The target is an archaeal transglutaminase-like domain-containing protein.

Target sequence: MKDAFSPANLGVMSKLTTPIKVQELIGSLSFNQGKRLSPVQVLEQRRADCLEAAVFAHAVFQFHGIDSFLIDLRAVHDEDHILCAYKSGSHLGAVAQSKFLHLRFRSPVYKTGRDLVMSYFEHYFNFFGELSLREFSVPIRLKKGGPWLSDPKETIKLEQYLDTVRHFKVDLPEKPLPKVSKERFWREILILPEGTRVGKEYRKEVRSREH

Starting minibinder sequence: MRRRERRRSRREELAALGEQMSRAELEREYRRANEALAARLADPDSSIYPDFSDPSTYTEEEILELIDYILSL

Predicted complex (target, then binder):
Amino acid sequence: MKDAFSPANLGVMSKLTTPIKVQELIGSLSFNQGKRLSPVQVLEQRRADCLEAAVFAHAVFQFHGIDSFLIDLRAVHDEDHILCAYKSGSHLGAVAQSKFLHLRFRSPVYKTGRDLVMSYFEHYFNFFGELSLREFSVPIRLKKGGPWLSDPKETIKLEQYLDTVRHFKVDLPEKPLPKVSKERFWREILILPEGTRVGKEYRKEVRSREH
Amino acid sequence: MRRRERRRSRREELAALGEQMSRAELEREYRRANEALAARLADPDSSIYPDFSDPSTYTEEEILELIDYILSL
């Protein structure tokens, strides 16, 4: 840990003593659309996507001796997501970076990973209004003091590992669920997905409303 | 000889067993399966790994699914 981060960066990490402080920092980062970053690079460049932010949070929790692990969330017709879950006594909370406000922080009030994950279900919808969350992984850990702290190739290796790690299915009813309104979609999105199918549809809708 | 006999899936067998077991009994079976896996694999080197060691974060249904999964590895 100390060997991977500069003294200035260790100073920043030493102040991130609680999960909510970690969430405030990762929520302030610019979204990374470029090459994968290690936790050191996330802090130095002030950039991360959901995966890189979760890995960085895991590093900060390890620095403070807070028990944590990653959970991969898989969705249909939507982007996948990743959480950094943390333990507080017998309960779980999470930190996460997302383009959607309500796919971020969770207070430690969930007894199981499934309870924690299902707290996201109502806020996890695609542009078509479909509730899109379908699977979530077993806990994933990174070796304390490992090469993943500084080597971005380890972030790439983790991303590939998410395709193979065991997942559980979300238990869905047989009857179709109601769709979420477009008004709710626009209310909950914080960062427009430029250059994506969703971003293109949003820009079309905004232009049509202007006239 | 036994060509027409339909075998229960391991998942069906574990589900039947789970109906007869308390949470504590399920966690003990889980720990035994996980310990047997660790002895078979003997590969501690990966920097990225699934943590099967703590069943307290799983539901009983998830414990049964993982027992079946681990024993199939």

All structures and effects on binding described here are computed predictions, not measurements.

On this prediction, D51S with E65M would make binding much weaker. In the starting design, the binder's Asp51 forms a backbone hydrogen bond with target Pro139 and a salt bridge with target Arg141, while its Glu65 pairs with target Arg166. The variant has no reliable pose. Losing both negative charges is a plausible cause, and the starting design remains the incumbent.

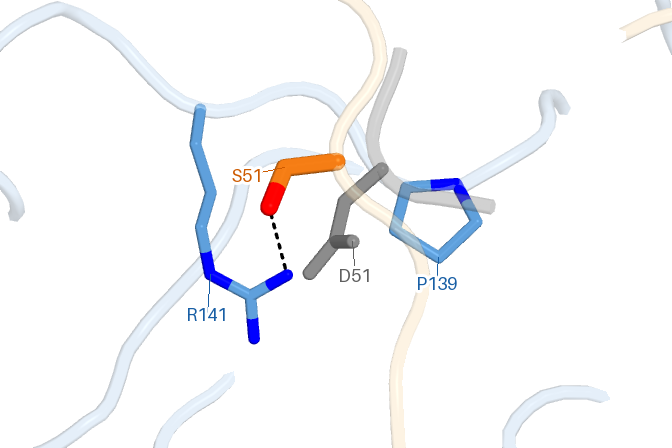
D51S beside target Pro139 and Arg141, with the old side chain gray, the new one orange and target residues blue. These views use one predicted model apiece and draw its polar contacts as dashes; the text counts only contacts that most of the models share.

In silico, E62S with L66I should sharply lower affinity for the target. Both binder residues sit in the third helix and rest against target Phe168, and Glu62 also makes a salt bridge with target Arg114. Serine is short and uncharged, and isoleucine branches closer to the backbone than leucine. Either could spoil the fit, but no dependable pose emerges to show how.

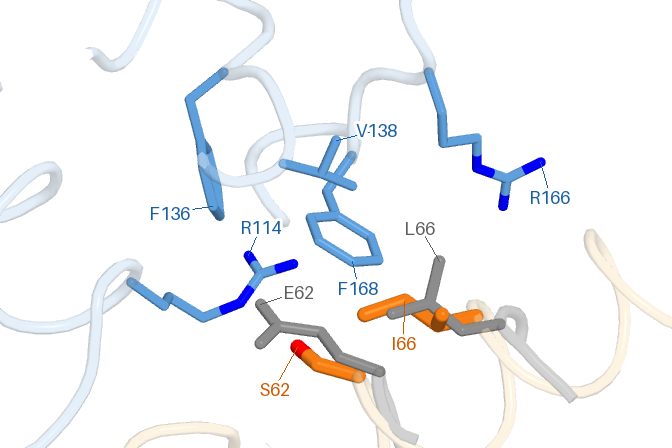
E62S and L66I, laid onto the earlier pose, near target Arg114, Val138 and Phe168.

After D51E and D54L, the predicted affinity is far lower. These binder loop aspartates pair with target Arg141 and Lys87, respectively. Glutamate keeps the first charge but extends its reach, while leucine removes the second. The variant is not placed with any confidence, and the two effects cannot be separated.

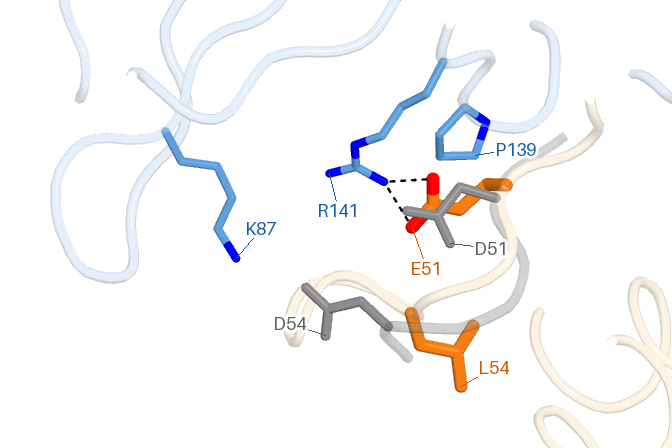
D51E and D54L near target Lys87, Pro139 and Arg141.

T57I, within the binder's binding region, is predicted to favor binding. Thr57, in a loop, lies against target Leu92 and makes a backbone hydrogen bond with target Gly113. Isoleucine keeps both and also reaches target Phe69 and Pro139. Replacing a hydroxyl with a larger hydrocarbon group probably fills this nonpolar patch better. This design becomes the incumbent.

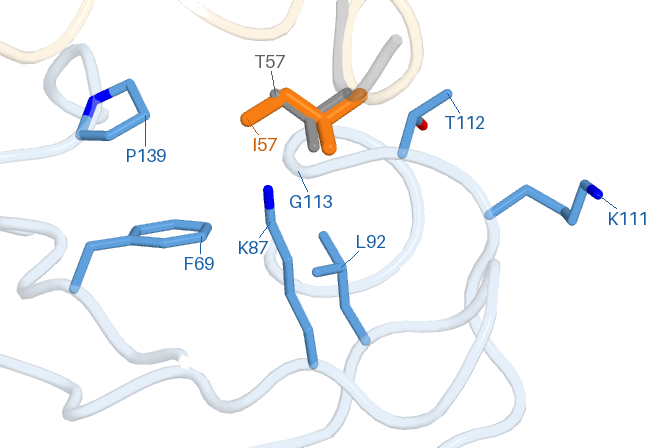
T57I among target Phe69, Leu92, Gly113 and Pro139.

Binding-wise, the variant with Y30L and S47V is predicted to be improved. Binder position 30, in the second helix, makes no lasting target contact with either side chain. At loop position 47, valine keeps the backbone hydrogen bond with target Lys143 and trades serine's hydrogen bond to target Glu154 for packing against target Pro147 and Trp148. Binder Ile57 meanwhile loses touch with target Pro139. The new nonpolar contact may explain the gain, though neither swap is tested alone. Both enter the incumbent.

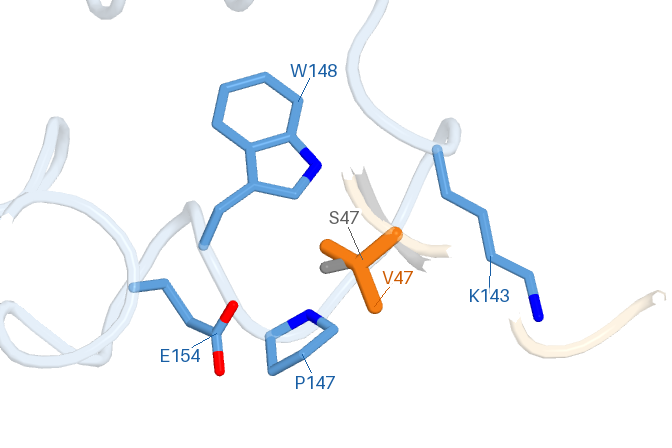
S47V near target Lys143, Pro147, Trp148 and Glu154.

On this prediction, D51L would make binding much weaker. Leucine only grazes the target, losing the salt bridge to its Arg141 and the backbone hydrogen bond to its Pro139. Binder Ile48 also comes away from target Leu142, Lys157 and Leu158. This single swap suggests that Asp51 helps seat the neighboring binder strand.

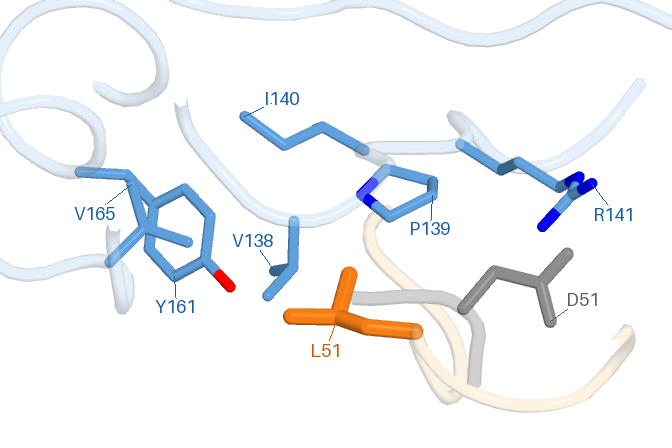
D51L near target Val138, Pro139, Arg141 and Tyr161.

In silico, Y49H with E65D should lower affinity considerably. In the binder's strand, histidine retains tyrosine's backbone hydrogen bond and packing with target Arg141. Asp65 still pairs with target Arg166 but lacks the contact that Glu65 makes with target Phe168 in the incumbent. The pose shifts, and binder Thr59 leaves target Arg114. The smaller side chains may fit less well even though their polar contacts survive.

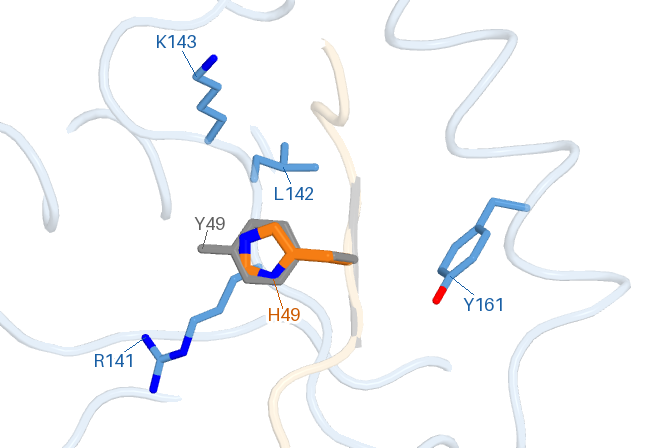
Y49H beside target Arg141, Leu142, Lys143 and Tyr161.

After S9A and Y58F, the predicted affinity is about the same. Binder position 9 has no consistent target contact before or after. At loop position 58, phenylalanine lies against target Pro139 and Phe168 just as tyrosine does, suggesting that the hydroxyl adds little. The incumbent stays.

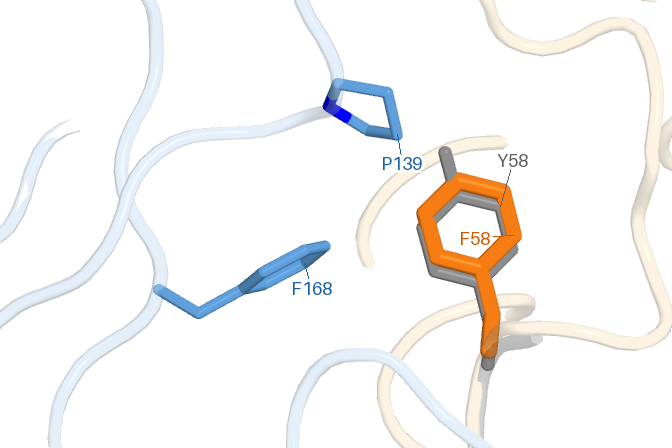
Y58F next to target Pro139 and Phe168.

Y69E, in the binder's third helix, is predicted to disfavor binding. Tyr69 rests against target Arg166. Glutamate keeps that contact and adds a salt bridge, and binder Ile57 regains target Pro139, but binder Pro44 loses its backbone hydrogen bond to target Lys143. An aromatic ring may suit this arginine better than a charge does, since an exposed ion pair must compete with water.

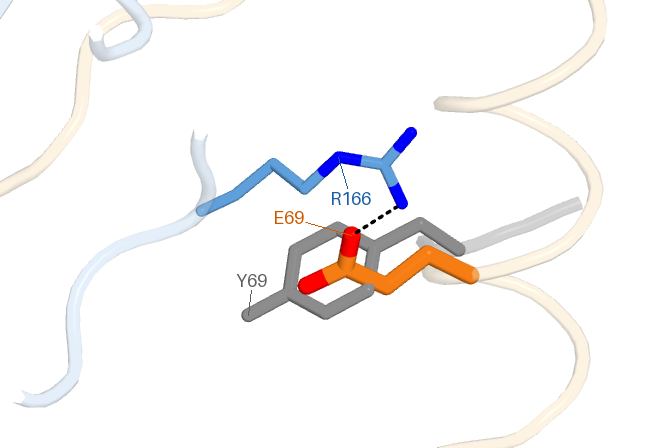
Y69E beside target Arg166.

Binding-wise, the Y49P variant is predicted to be severely impaired. Proline has no amide hydrogen and fits poorly in strands, and the binder's backbone hydrogen bond and packing with target Arg141 both disappear. The pose moves, and binder Pro44, Ile48 and Asp51 lose contacts with target Lys143, Lys157 and Pro139, respectively. Backbone pairing here appears to organize the surrounding interface.

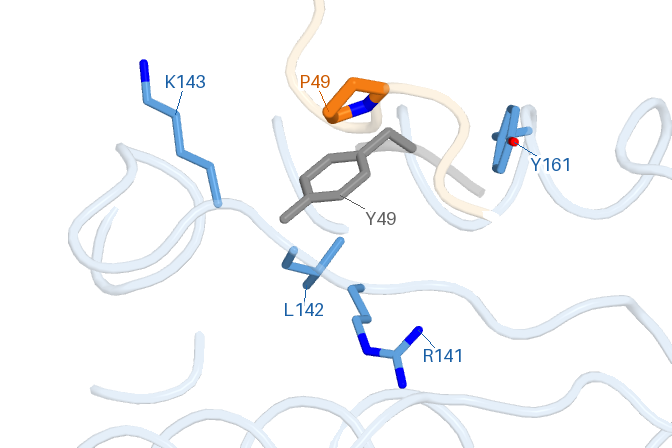
Y49P near target Arg141, Leu142, Lys143 and Tyr161.

On this prediction, D51E with F52I would weaken binding greatly. Binder Glu51 preserves aspartate's bonds with target Pro139 and Arg141, but Ile52 loses phenylalanine's contact with target Val138. Binder Leu66 now touches that valine and binder Asp68 pairs with target Arg166, without making up the loss. The missing ring is a suspect, although the longer acid, also present in an earlier poor design, may contribute.

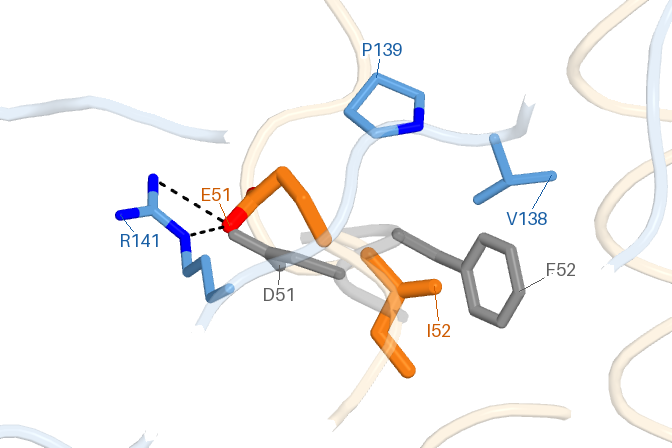
D51E and F52I near target Val138, Pro139 and Arg141.

In silico, R11S with A24S should leave affinity essentially unaltered. Binder Arg11, in the first helix, lies near the like-charged target Arg166 in the starting design, but has no steady contact in the incumbent. Neither does Ala24 in the second helix, nor either new serine. The swaps are not carried forward.

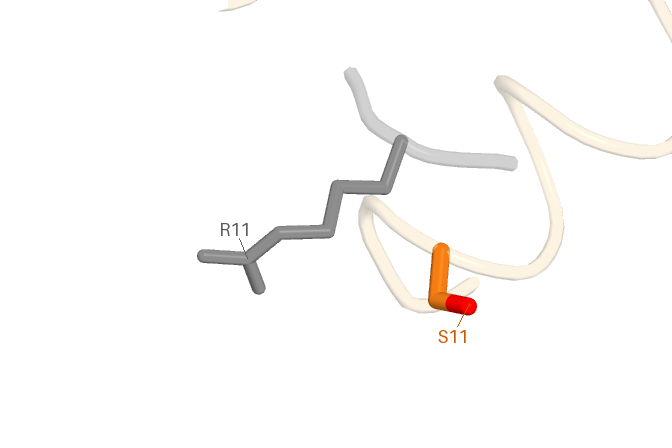
R11S, with no target residue close enough to draw.

After Y49H and D51Y, the predicted affinity is much lower. Both binder positions normally engage target Arg141, and the variant finds no reliable pose. Tyrosine at 51 replaces a compact acid with a bulky neutral ring, which could be damaging given the D51L result, though the histidine may share responsibility.

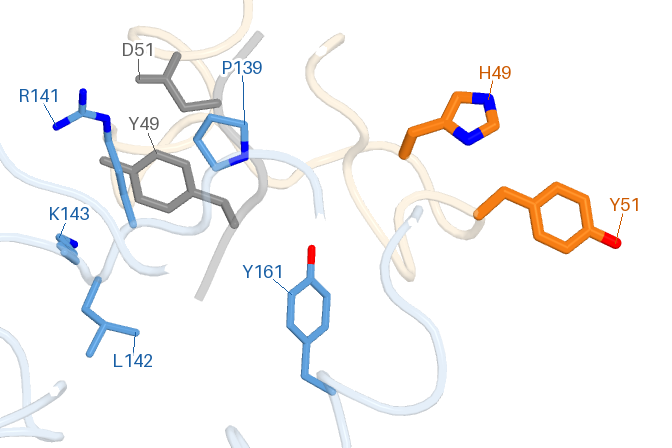
D51Y and Y49H, laid onto the earlier pose, near target Pro139, Arg141 and Tyr161.

I63L with L71N, both in the binder's third helix, is predicted to favor binding. Neither position touches the target consistently before or after, so the contacts do not explain the gain. An indirect effect on the helix is possible. Both swaps join the incumbent.

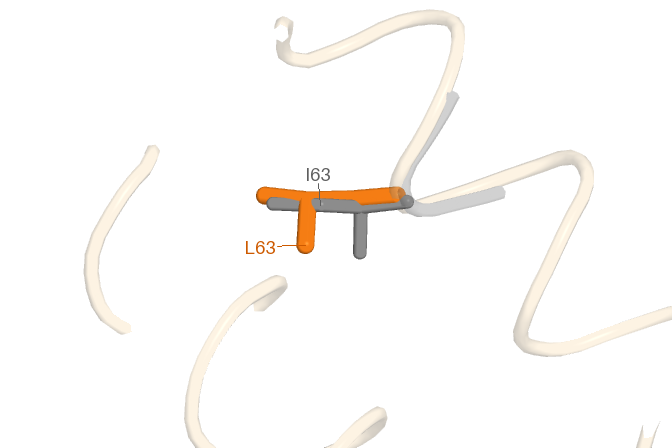
I63L, with no target residue close enough to draw.

Binding-wise, the variant with V47D and Y69E is predicted to be impaired. Binder Asp47 keeps the backbone hydrogen bond with target Lys143 and lies against that lysine, Pro147 and Trp148, but brings a negative charge close to target Glu154. Binder Glu69 again pairs with target Arg166. Repulsion at 47 is plausible, but Y69E is already unfavorable alone and could account for the decline.

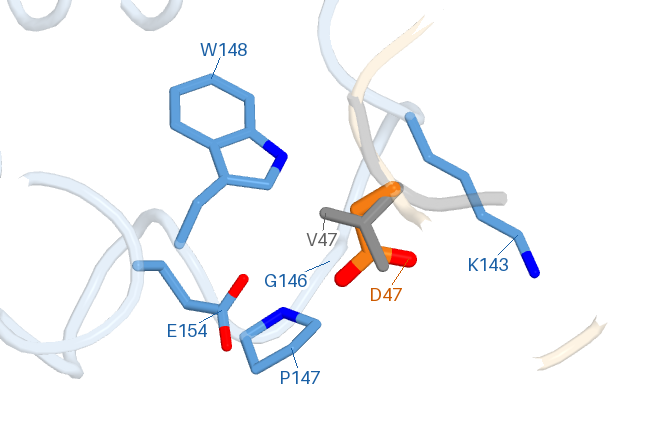
V47D near target Lys143, Pro147, Trp148 and Glu154.

On this prediction, D45H with E62G would make binding far weaker. Binder loop position 45 only brushes target Lys143 with either residue. Gly62 gives up the salt bridge to target Arg114 and the packing against that arginine and Phe168, while binder Tyr58 and Thr59 lose target Pro139 and Arg114, respectively. Glycine also tends to destabilize helices, making it the likelier cause.

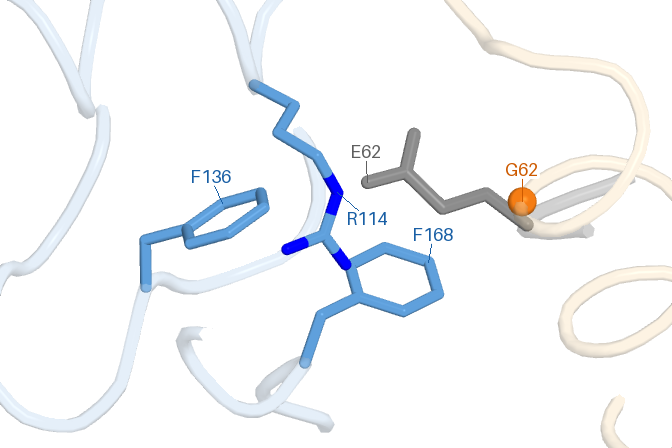
E62G near target Arg114, Phe136 and Phe168.

The best design overall carries Y30L, S47V, T57I, I63L and L71N. It has a confidently modelled interface and is predicted to bind much better than the starting design.

Final sequence: MRRRERRRSRREELAALGEQMSRAELERELRRANEALAARLADPDSVIYPDFSDPSIYTEEELLELIDYINSL

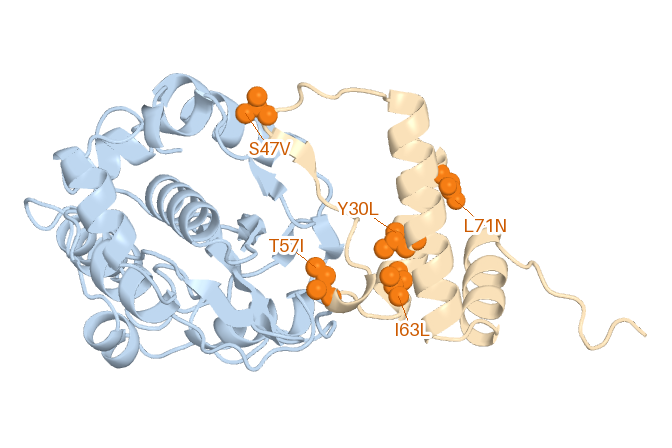
The final complex, with the target pale blue, the binder pale orange and side chains that differ from the start as orange spheres.

The predictions favor a binder whose backbone pairs with target Lys143, Arg141 and Pro139 through positions 47, 49 and 51, with Ile48 lying against target Leu142, Lys157, Leu158 and Tyr161. They favor acids facing the target's positive residues: Asp51 at Arg141 most clearly, and, on evidence from paired swaps, Glu62 at Arg114 and Asp54 at Lys87.

Nonpolar and aromatic side chains supply the rest. Isoleucine at binder position 57 suits target Phe69 and Leu92, and either tyrosine or phenylalanine at 58 suits target Pro139 and Phe168. Tyr69 is preferred to glutamate against target Arg166. The best design also places Val47 on target Pro147, Tyr49 on Arg141, Phe52 on Val138 and Leu66 on Phe168.

The predictions argue against proline at binder position 49, any tested replacement for Asp51 and, less conclusively, shrinking Glu62 or removing the ring at 52. A new salt bridge alone does not ensure better predicted binding.